# Mutating a minibinder against a DinB superfamily protein

The target is a DinB superfamily protein from Bacteroidota.

Target sequence: MKRPQAEEFPLFYKGYVDTVSDDVLSELEHQIDSFTALLKNIPQEKASFAYAEGKWTIKELAGHVIDTERIMSYRALRIARNDTTPLPGFDENNYVSNAHFEDRSLESLADEFAALRKANMYLIRSFNEAETDRSGVSNEKPISVRALIFIMAGHVNHHSAILKQRYL

Starting binder: MKLPLTPAQKERYAAILEIIYEHGADSDSFISEYERLAREYLAAGPFDGDAFLTRLEALVERYMDQ

Folding the sequences together gives this model.
Amino acid sequence: MKRPQAEEFPLFYKGYVDTVSDDVLSELEHQIDSFTALLKNIPQEKASFAYAEGKWTIKELAGHVIDTERIMSYRALRIARNDTTPLPGFDENNYVSNAHFEDRSLESLADEFAALRKANMYLIRSFNEAETDRSGVSNEKPISVRALIFIMAGHVNHHSAILKQRYL
Amino acid sequence: MKLPLTPAQKERYAAILEIIYEHGADSDSFISEYERLAREYLAAGPFDGDAFLTRLEALVERYMDQ
Repeated sequence: MKRPQAEEFPLFYKGYVDTVSDDVLSELEHQIDSFTALLKNIPQEKASFAYAEGKWTIKELAGHVIDTERIMSYRALRIARNDTTPLPGFDENNYVSNAHFEDRSLESLADEFAALRKANMYLIRSFNEAETDRSGVSNEKPISVRALIFIMAGHVNHHSAILKQRYL
Repeated sequence: MKLPLTPAQKERYAAILEIIYEHGADSDSFISEYERLAREYLAAGPFDGDAFLTRLEALVERYMDQ
């Protein structure tokens, strides 16, 4: 799969896209094991830790990654199916505050991410080049299916780095 | 979006963009708040670039490293 050009995604997603190798499909598949292992190796006593006031706990950050996986793959699906309906944004903080991730174990959250990414790999691998080239409107900005796929990988890379640098 | 920034303000803005790229603006909410903030200052009388950039830095701090 070719890398997205800068015009295929909102400027602020460049940081995610730049963390992703040219072999995005292999990276997405590898993240099933690497991200779940990262979460499952976190000591239980740190699971509700936040490194500063107003920042997410580790459980909330993991839950946010899961919510974003659902949203980005939903956007990719609709655009790839040539659905031209403009797609809304979502309020990530409102999602976290209403999700009750604190009632979940990190193991349960890791297993949910693995299941979601495994299912999404079937969808992503089914796309042809014309479908990955297709653009739609999401959160009032143009975005391609290719860009969404790279952003899914880059978002996990970003939050994995944040976990390692600020929480652990 | 085209912002009427002075040369000094463009340098400050470029530094903010590098922080966003390195630390990730993680959300639809950040993008929406950025655009709302930019429209607010563009719609006001003379564009106050320093005030805009101060507000943008605060916005980035709320979203970075989440």

Every structure and binding outcome here is computed rather than measured.

## 1. Ser27Tyr

Would swapping the starting binder for the Ser27Tyr variant improve predicted binding?

Result: No, it's a lateral change. The binder's loop residue Ser27 rests against target Glu92, while tyrosine instead reaches target Pro10, Phe12, Tyr13, Asn139 and Lys141. Next door, however, binder Asp28 loses hydrogen bonds to target Tyr13 and Asn139, which may cancel the extra packing. The starting binder remains the parent sequence.

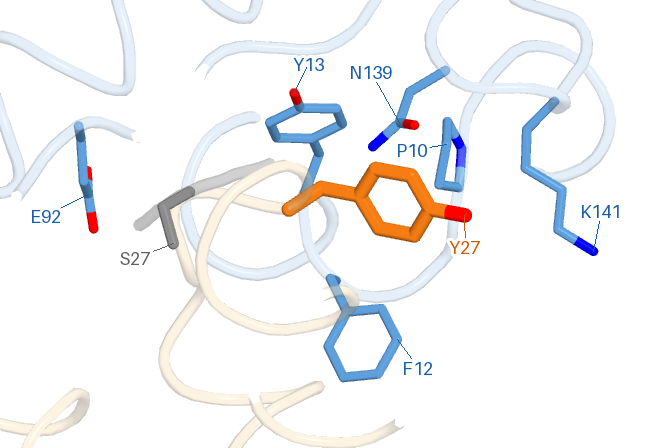
Ser27Tyr, with the old side chain in gray, the new in orange, and target Pro10, Phe12, Tyr13, Glu92, Asn139 and Lys141 in blue. In every panel, a dashed line is a polar contact in that particular model; only those that persist from model to model count as bonds in the text.

## 2. Phe30Tyr

How would you describe the impact of Phe30Tyr on predicted binding?

Result: Negative, most likely. Phe30, in the binder's second helix, lies against target Phe12. The variant has no reliably modelled pose, so its contacts are unknown, but a polar hydroxyl may be costly to bury in this hydrophobic contact. Phe30 stays.

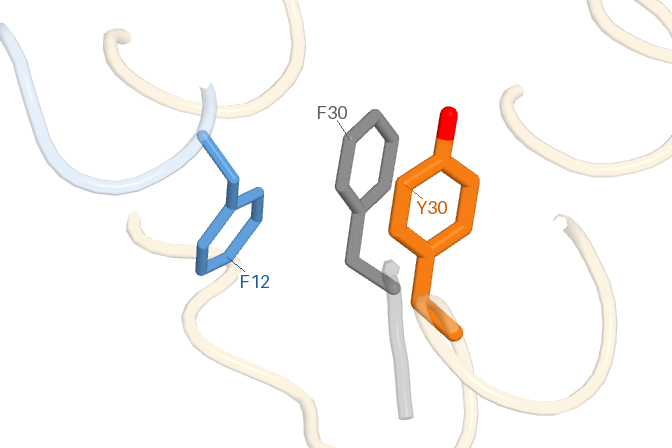
Phe30Tyr beside target Phe12.

## 3. Gly24Ile + Phe30Tyr

Does Gly24Ile + Phe30Tyr make this a better binder?

Result: No, it is predicted to be a worse one. The binder's loop residue Gly24 only grazes target Tyr16 and His158, and the variant cannot be placed with confidence. Isoleucine could restrict the loop, but Phe30Tyr is already unfavorable alone, so its share is unclear. Neither mutation is kept.

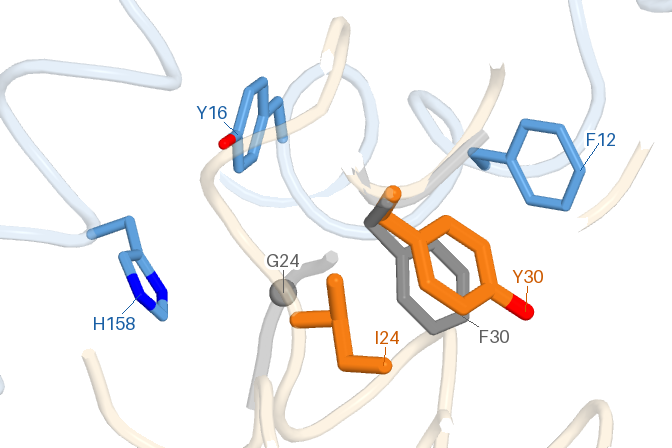
Gly24Ile + Phe30Tyr with target Phe12, Tyr16 and His158.

## 4. Gly24Tyr + Tyr34Trp

How does Gly24Tyr + Tyr34Trp compare with the parent sequence in predicted affinity?

Result: It falls short. Both mutations add bulk, one at the binder's loop glycine and the other in its second helix, where Tyr34 touches target Phe12. Crowding at either site is plausible, but no dependable pose emerges to show it. Both are dropped.

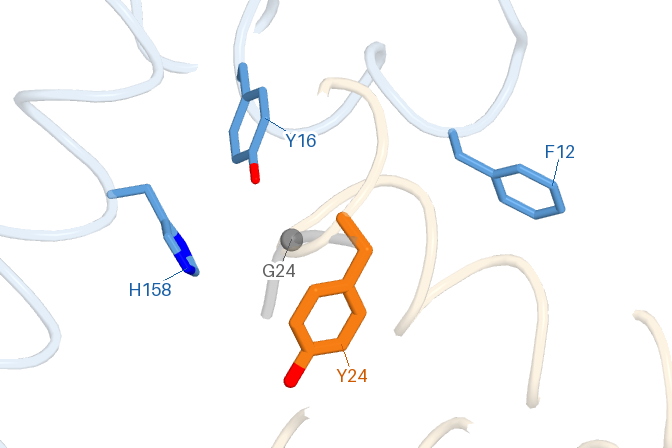
Gly24Tyr, with the variant laid onto the earlier design's pose, near target Phe12, Tyr16 and His158.

## 5. Ser27Asp

What's the likely effect of Ser27Asp?

Result: A predicted loss in binding. Binder Ser27 sits against target Glu92, so aspartate could bring two negative charges together, a problem the uncharged tyrosine avoids. This is only an inference, since the variant's placement is uncertain. Ser27 stays.

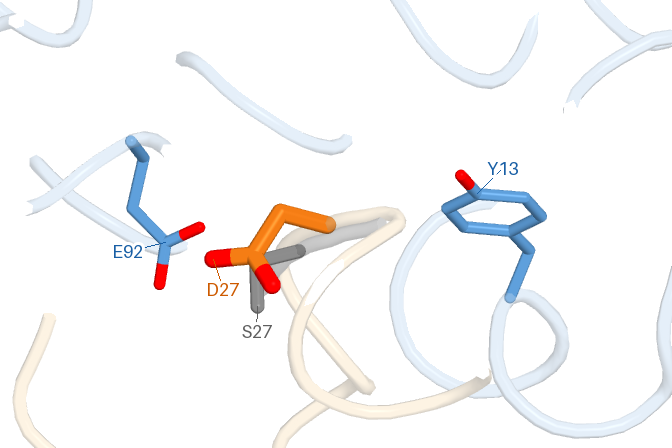
Ser27Asp with target Tyr13 and Glu92.

## 6. Asp26Ala

Is Asp26Ala likely to be harmful to binding?

Result: No, it is predicted to be highly beneficial. In the binder's loop, Asp26 hydrogen bonds to target Tyr16, His64, His155 and His159. Alanine gives up those side-chain bonds and nestles against target Phe12, Tyr13 and Tyr16. The backbones of binder Ala26 and Gly24 now hydrogen bond to target Tyr16, and binder Tyr21 gains contact with target Phe12.

Hydrogen bonds do not always repay the cost of stripping water from a charge, and a small nonpolar group probably lets this loop settle better against the aromatic rings. This variant becomes the parent sequence.

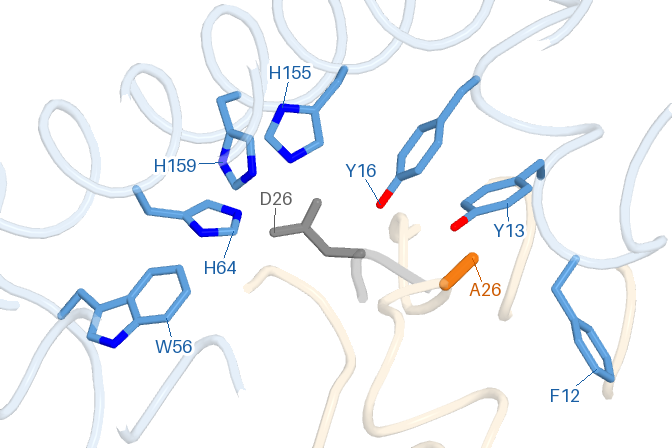
Asp26Ala among target Phe12, Tyr13, Tyr16, Trp56, His64, His155 and His159.

## 7. Ile31Trp

Would swapping the parent sequence for the Ile31Trp variant improve predicted binding?

Result: No, it's a large setback. Ile31, in the binder's second helix, leans on target Tyr13, whereas tryptophan meets target Phe12 and Lys141. Hydrogen bonds from binder Ala26 to target Tyr16 and from binder Ser32 to target Asn139 disappear, suggesting that the big ring unseats its neighbors. Ile31 stays.

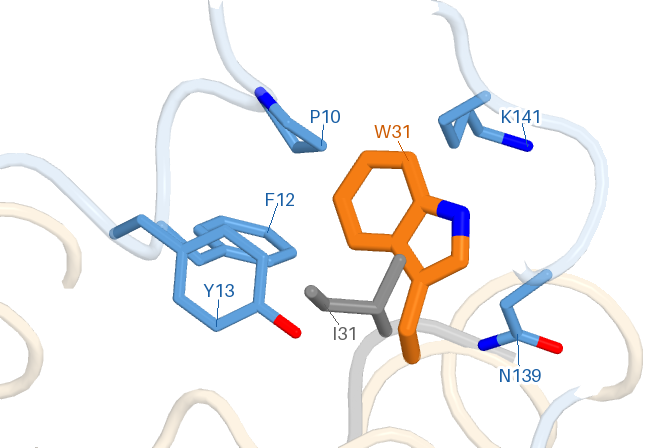
Ile31Trp with target Pro10, Phe12, Tyr13, Asn139 and Lys141.

## 8. Lys2Glu + Glu35Asp

How would you describe the impact of Lys2Glu + Glu35Asp on predicted binding?

Result: Positive, most likely. Binder position 2, near the chain's start, makes no lasting target contact either way. In the second helix, Asp35 keeps Glu35's salt bridge to target Lys141 but no longer packs against it, while binder Ile31 gains contact with target Pro10 and Lys141. The shorter acid may leave room for Ile31, though neither mutation is tested alone. Both join the parent sequence.

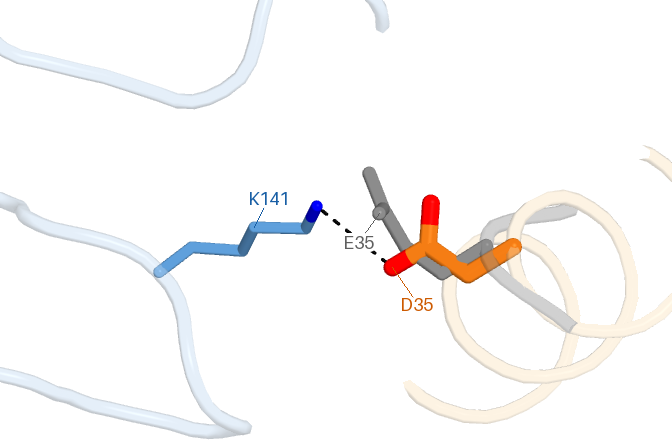
Glu35Asp beside target Lys141.

## 9. Gly24Ile + Asp28Asn

Does Gly24Ile + Asp28Asn make this a better binder?

Result: No, it is predicted to be a far worse one. Asp28, at the start of the binder's second helix, forms a salt bridge with target Arg75 and hydrogen bonds to target Tyr13 and the Phe90 backbone. Neutral asparagine loses these, though it still touches target Phe90, Glu92 and Asn139. Binder Ile24 also lacks glycine's backbone bond to target Tyr16. Either mutation could be responsible, and neither is kept.

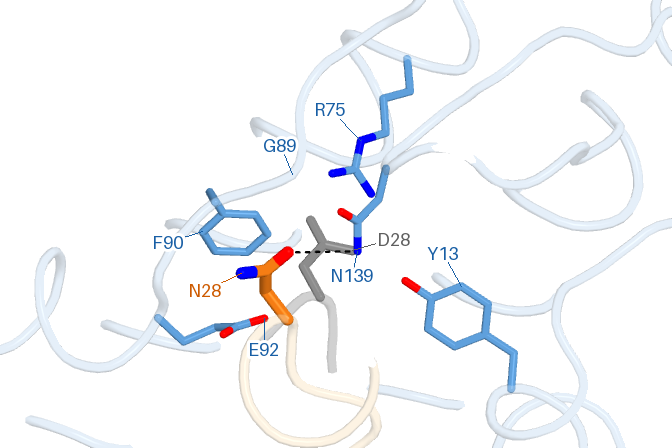
Asp28Asn with target Tyr13, Arg75, Gly89, Phe90, Glu92 and Asn139.

## 10. Ser29Ala + Ile31Arg

How does Ser29Ala + Ile31Arg compare with the parent sequence in predicted affinity?

Result: It falls short. In the binder's second helix, Ala29 touches target Asp91 but loses serine's side-chain hydrogen bond to target Glu92. Arg31 keeps contact with target Pro10 and Tyr13, hydrogen bonds to the latter, and trades target Lys141 for Phe12. Binder Ala26 also loses its bond to target Tyr16. The missing hydroxyl or the long, charged arginine may be the cause, and both mutations are dropped.

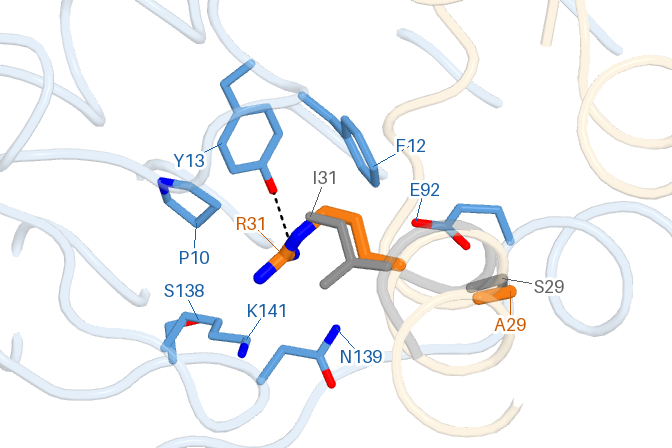
Ser29Ala + Ile31Arg with target Pro10, Phe12, Tyr13, Glu92, Ser138, Asn139 and Lys141.

## 11. Ile31Lys

What's the likely effect of Ile31Lys?

Result: A large predicted loss in binding. Lysine gives up isoleucine's packing against target Pro10 and Tyr13 and lies against target Phe12, Asn139 and the like-charged Lys141. In the binder's first helix, Leu17 and Tyr21 lose contacts too. Repulsion and poorer hydrophobic fit probably both contribute. Ile31 stays.

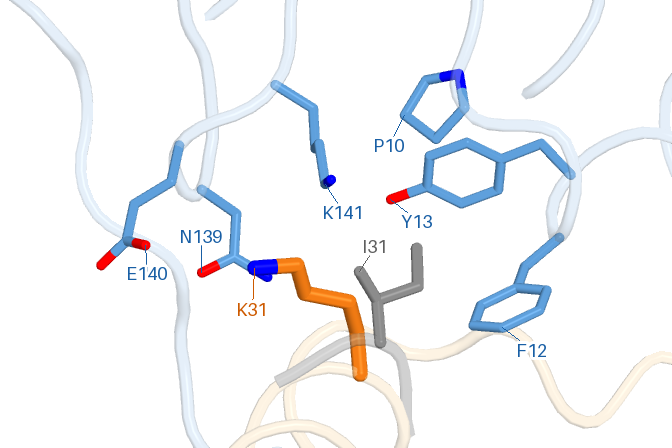
Ile31Lys with target Pro10, Phe12, Tyr13, Asn139, Glu140 and Lys141.

## 12. Tyr21Glu + Ala26Pro

Is Tyr21Glu + Ala26Pro likely to be harmful to binding?

Result: Yes, it is predicted to be very harmful. Tyr21, in the binder's first helix, covers target Leu11, Phe12, Lys14 and Gly15. In the variant the binder shifts, and Glu21 meets target Lys55, His158 and Ile162 instead. Binder Pro26, which has no backbone NH to donate, loses the bond to target Tyr16 and touches only Phe12. Either change could loosen the hold on this patch, and neither is kept.

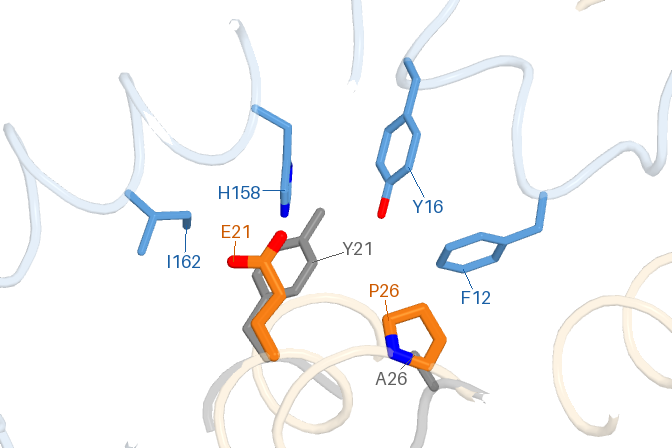
Tyr21Glu + Ala26Pro, with the old binder laid onto the new pose, near target Phe12, Tyr16, His158 and Ile162.

## 13. Tyr21Leu + Ser27Asn

Would swapping the parent sequence for the Tyr21Leu + Ser27Asn variant improve predicted binding?

Result: No, it's a setback. Binder Leu21 still reaches target Phe12 and Lys14 but misses Leu11 and Gly15, while Asn27 touches target Glu92 as serine does. Binder Ile31 also trades target Pro10 for Phe12. Losing the broad ring is a plausible cause, though the pair leaves this unproven. The parent sequence stands.

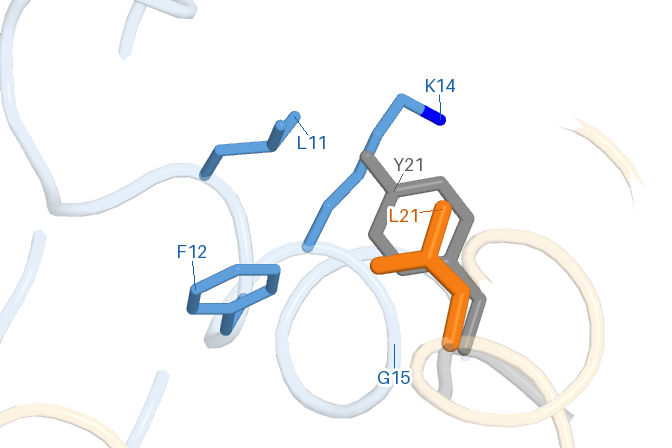
Tyr21Leu with target Leu11, Phe12, Lys14 and Gly15.

## 14. Arg62Ala

How would you describe the impact of Arg62Ala on predicted binding?

Result: Strongly negative, most likely. Arg62, in the binder's third helix, only brushes target Lys55, and alanine makes no consistent target contact. Binder Leu17 loses touch with target Leu11, but the contacts do not explain so large a drop. Arg62 stays.

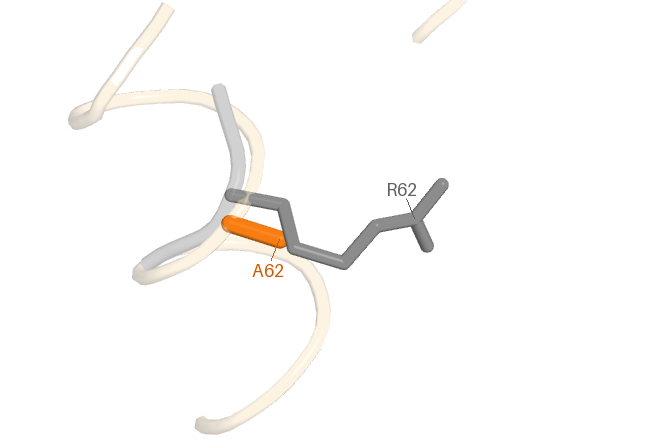
Arg62Ala, with the old binder laid onto the new pose and no target residue close enough to draw.

## 15. Asp28Gly

Does Asp28Gly make this a better binder?

Result: No, it is predicted to be a far worse one. Glycine keeps the backbone hydrogen bonds to target Glu92 and Asn139 but loses the side-chain network, including the salt bridge to target Arg75. Binder Gly24 and Ala26 also lose their bonds to target Tyr16, suggesting that the aspartate helps position the neighboring loop. Asp28 stays.

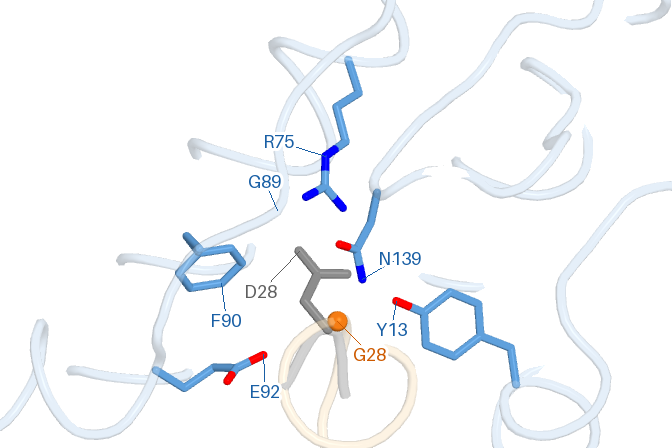
Asp28Gly with target Tyr13, Arg75, Gly89, Phe90, Glu92 and Asn139.

## 16. Leu56Phe

How does Leu56Phe compare with the parent sequence in predicted affinity?

Result: It outperforms the parent sequence. Leu56, in the binder's third helix, has no stable target contact, whereas phenylalanine reaches target Phe12. Binder Leu17, Ile20, Tyr21, Ala26, Phe30 and Tyr34 also surround that ring, so the larger side chain probably fills out a hydrophobic pocket. The mutation is kept.

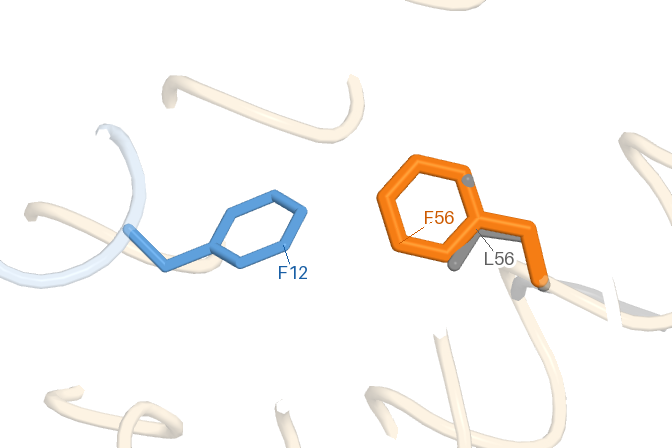
Leu56Phe beside target Phe12.

## What this target wants from a binder

The best design carries Lys2Glu + Asp26Ala + Glu35Asp + Leu56Phe. It is predicted to bind far better than the starting binder, with a confidently modelled interface.

Final sequence: MELPLTPAQKERYAAILEIIYEHGAASDSFISEYDRLAREYLAAGPFDGDAFLTRFEALVERYMDQ

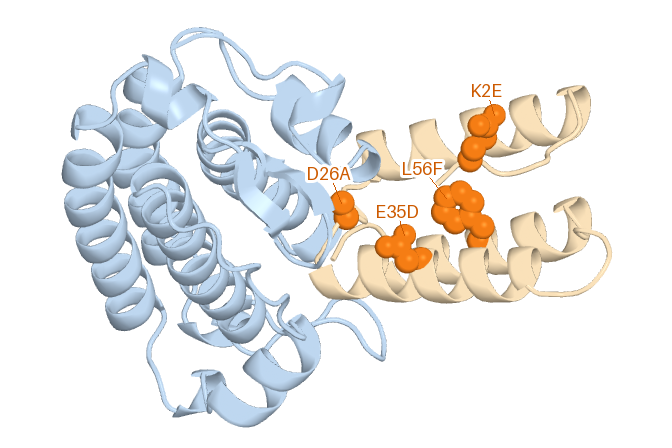
The final complex, with the target in pale blue, the binder in pale orange and side chains that differ from the start as orange spheres.

The predictions favor a hydrophobic pocket around target Phe12, with aromatic residues at binder positions 21, 30, 34 and 56. They prefer a small nonpolar alanine at binder position 26, where the loop backbone bonds to target Tyr16, and a compact isoleucine at 31, against target Pro10 and Tyr13.

On the polar side, they favor binder Asp28 paired with target Arg75. Binder Ser29, Ser32 and Asp35 add links to target Glu92, Asn139 and Lys141, respectively, though none is tested alone. Keeping binder Arg62 is also favored, for unclear reasons.

In the binder, the predictions discourage aspartate at 26 or 27, tyrosine at 30, and bulky or positive side chains at 31. Replacing Gly24 or Tyr21 also looks risky, although that evidence comes only from paired mutations.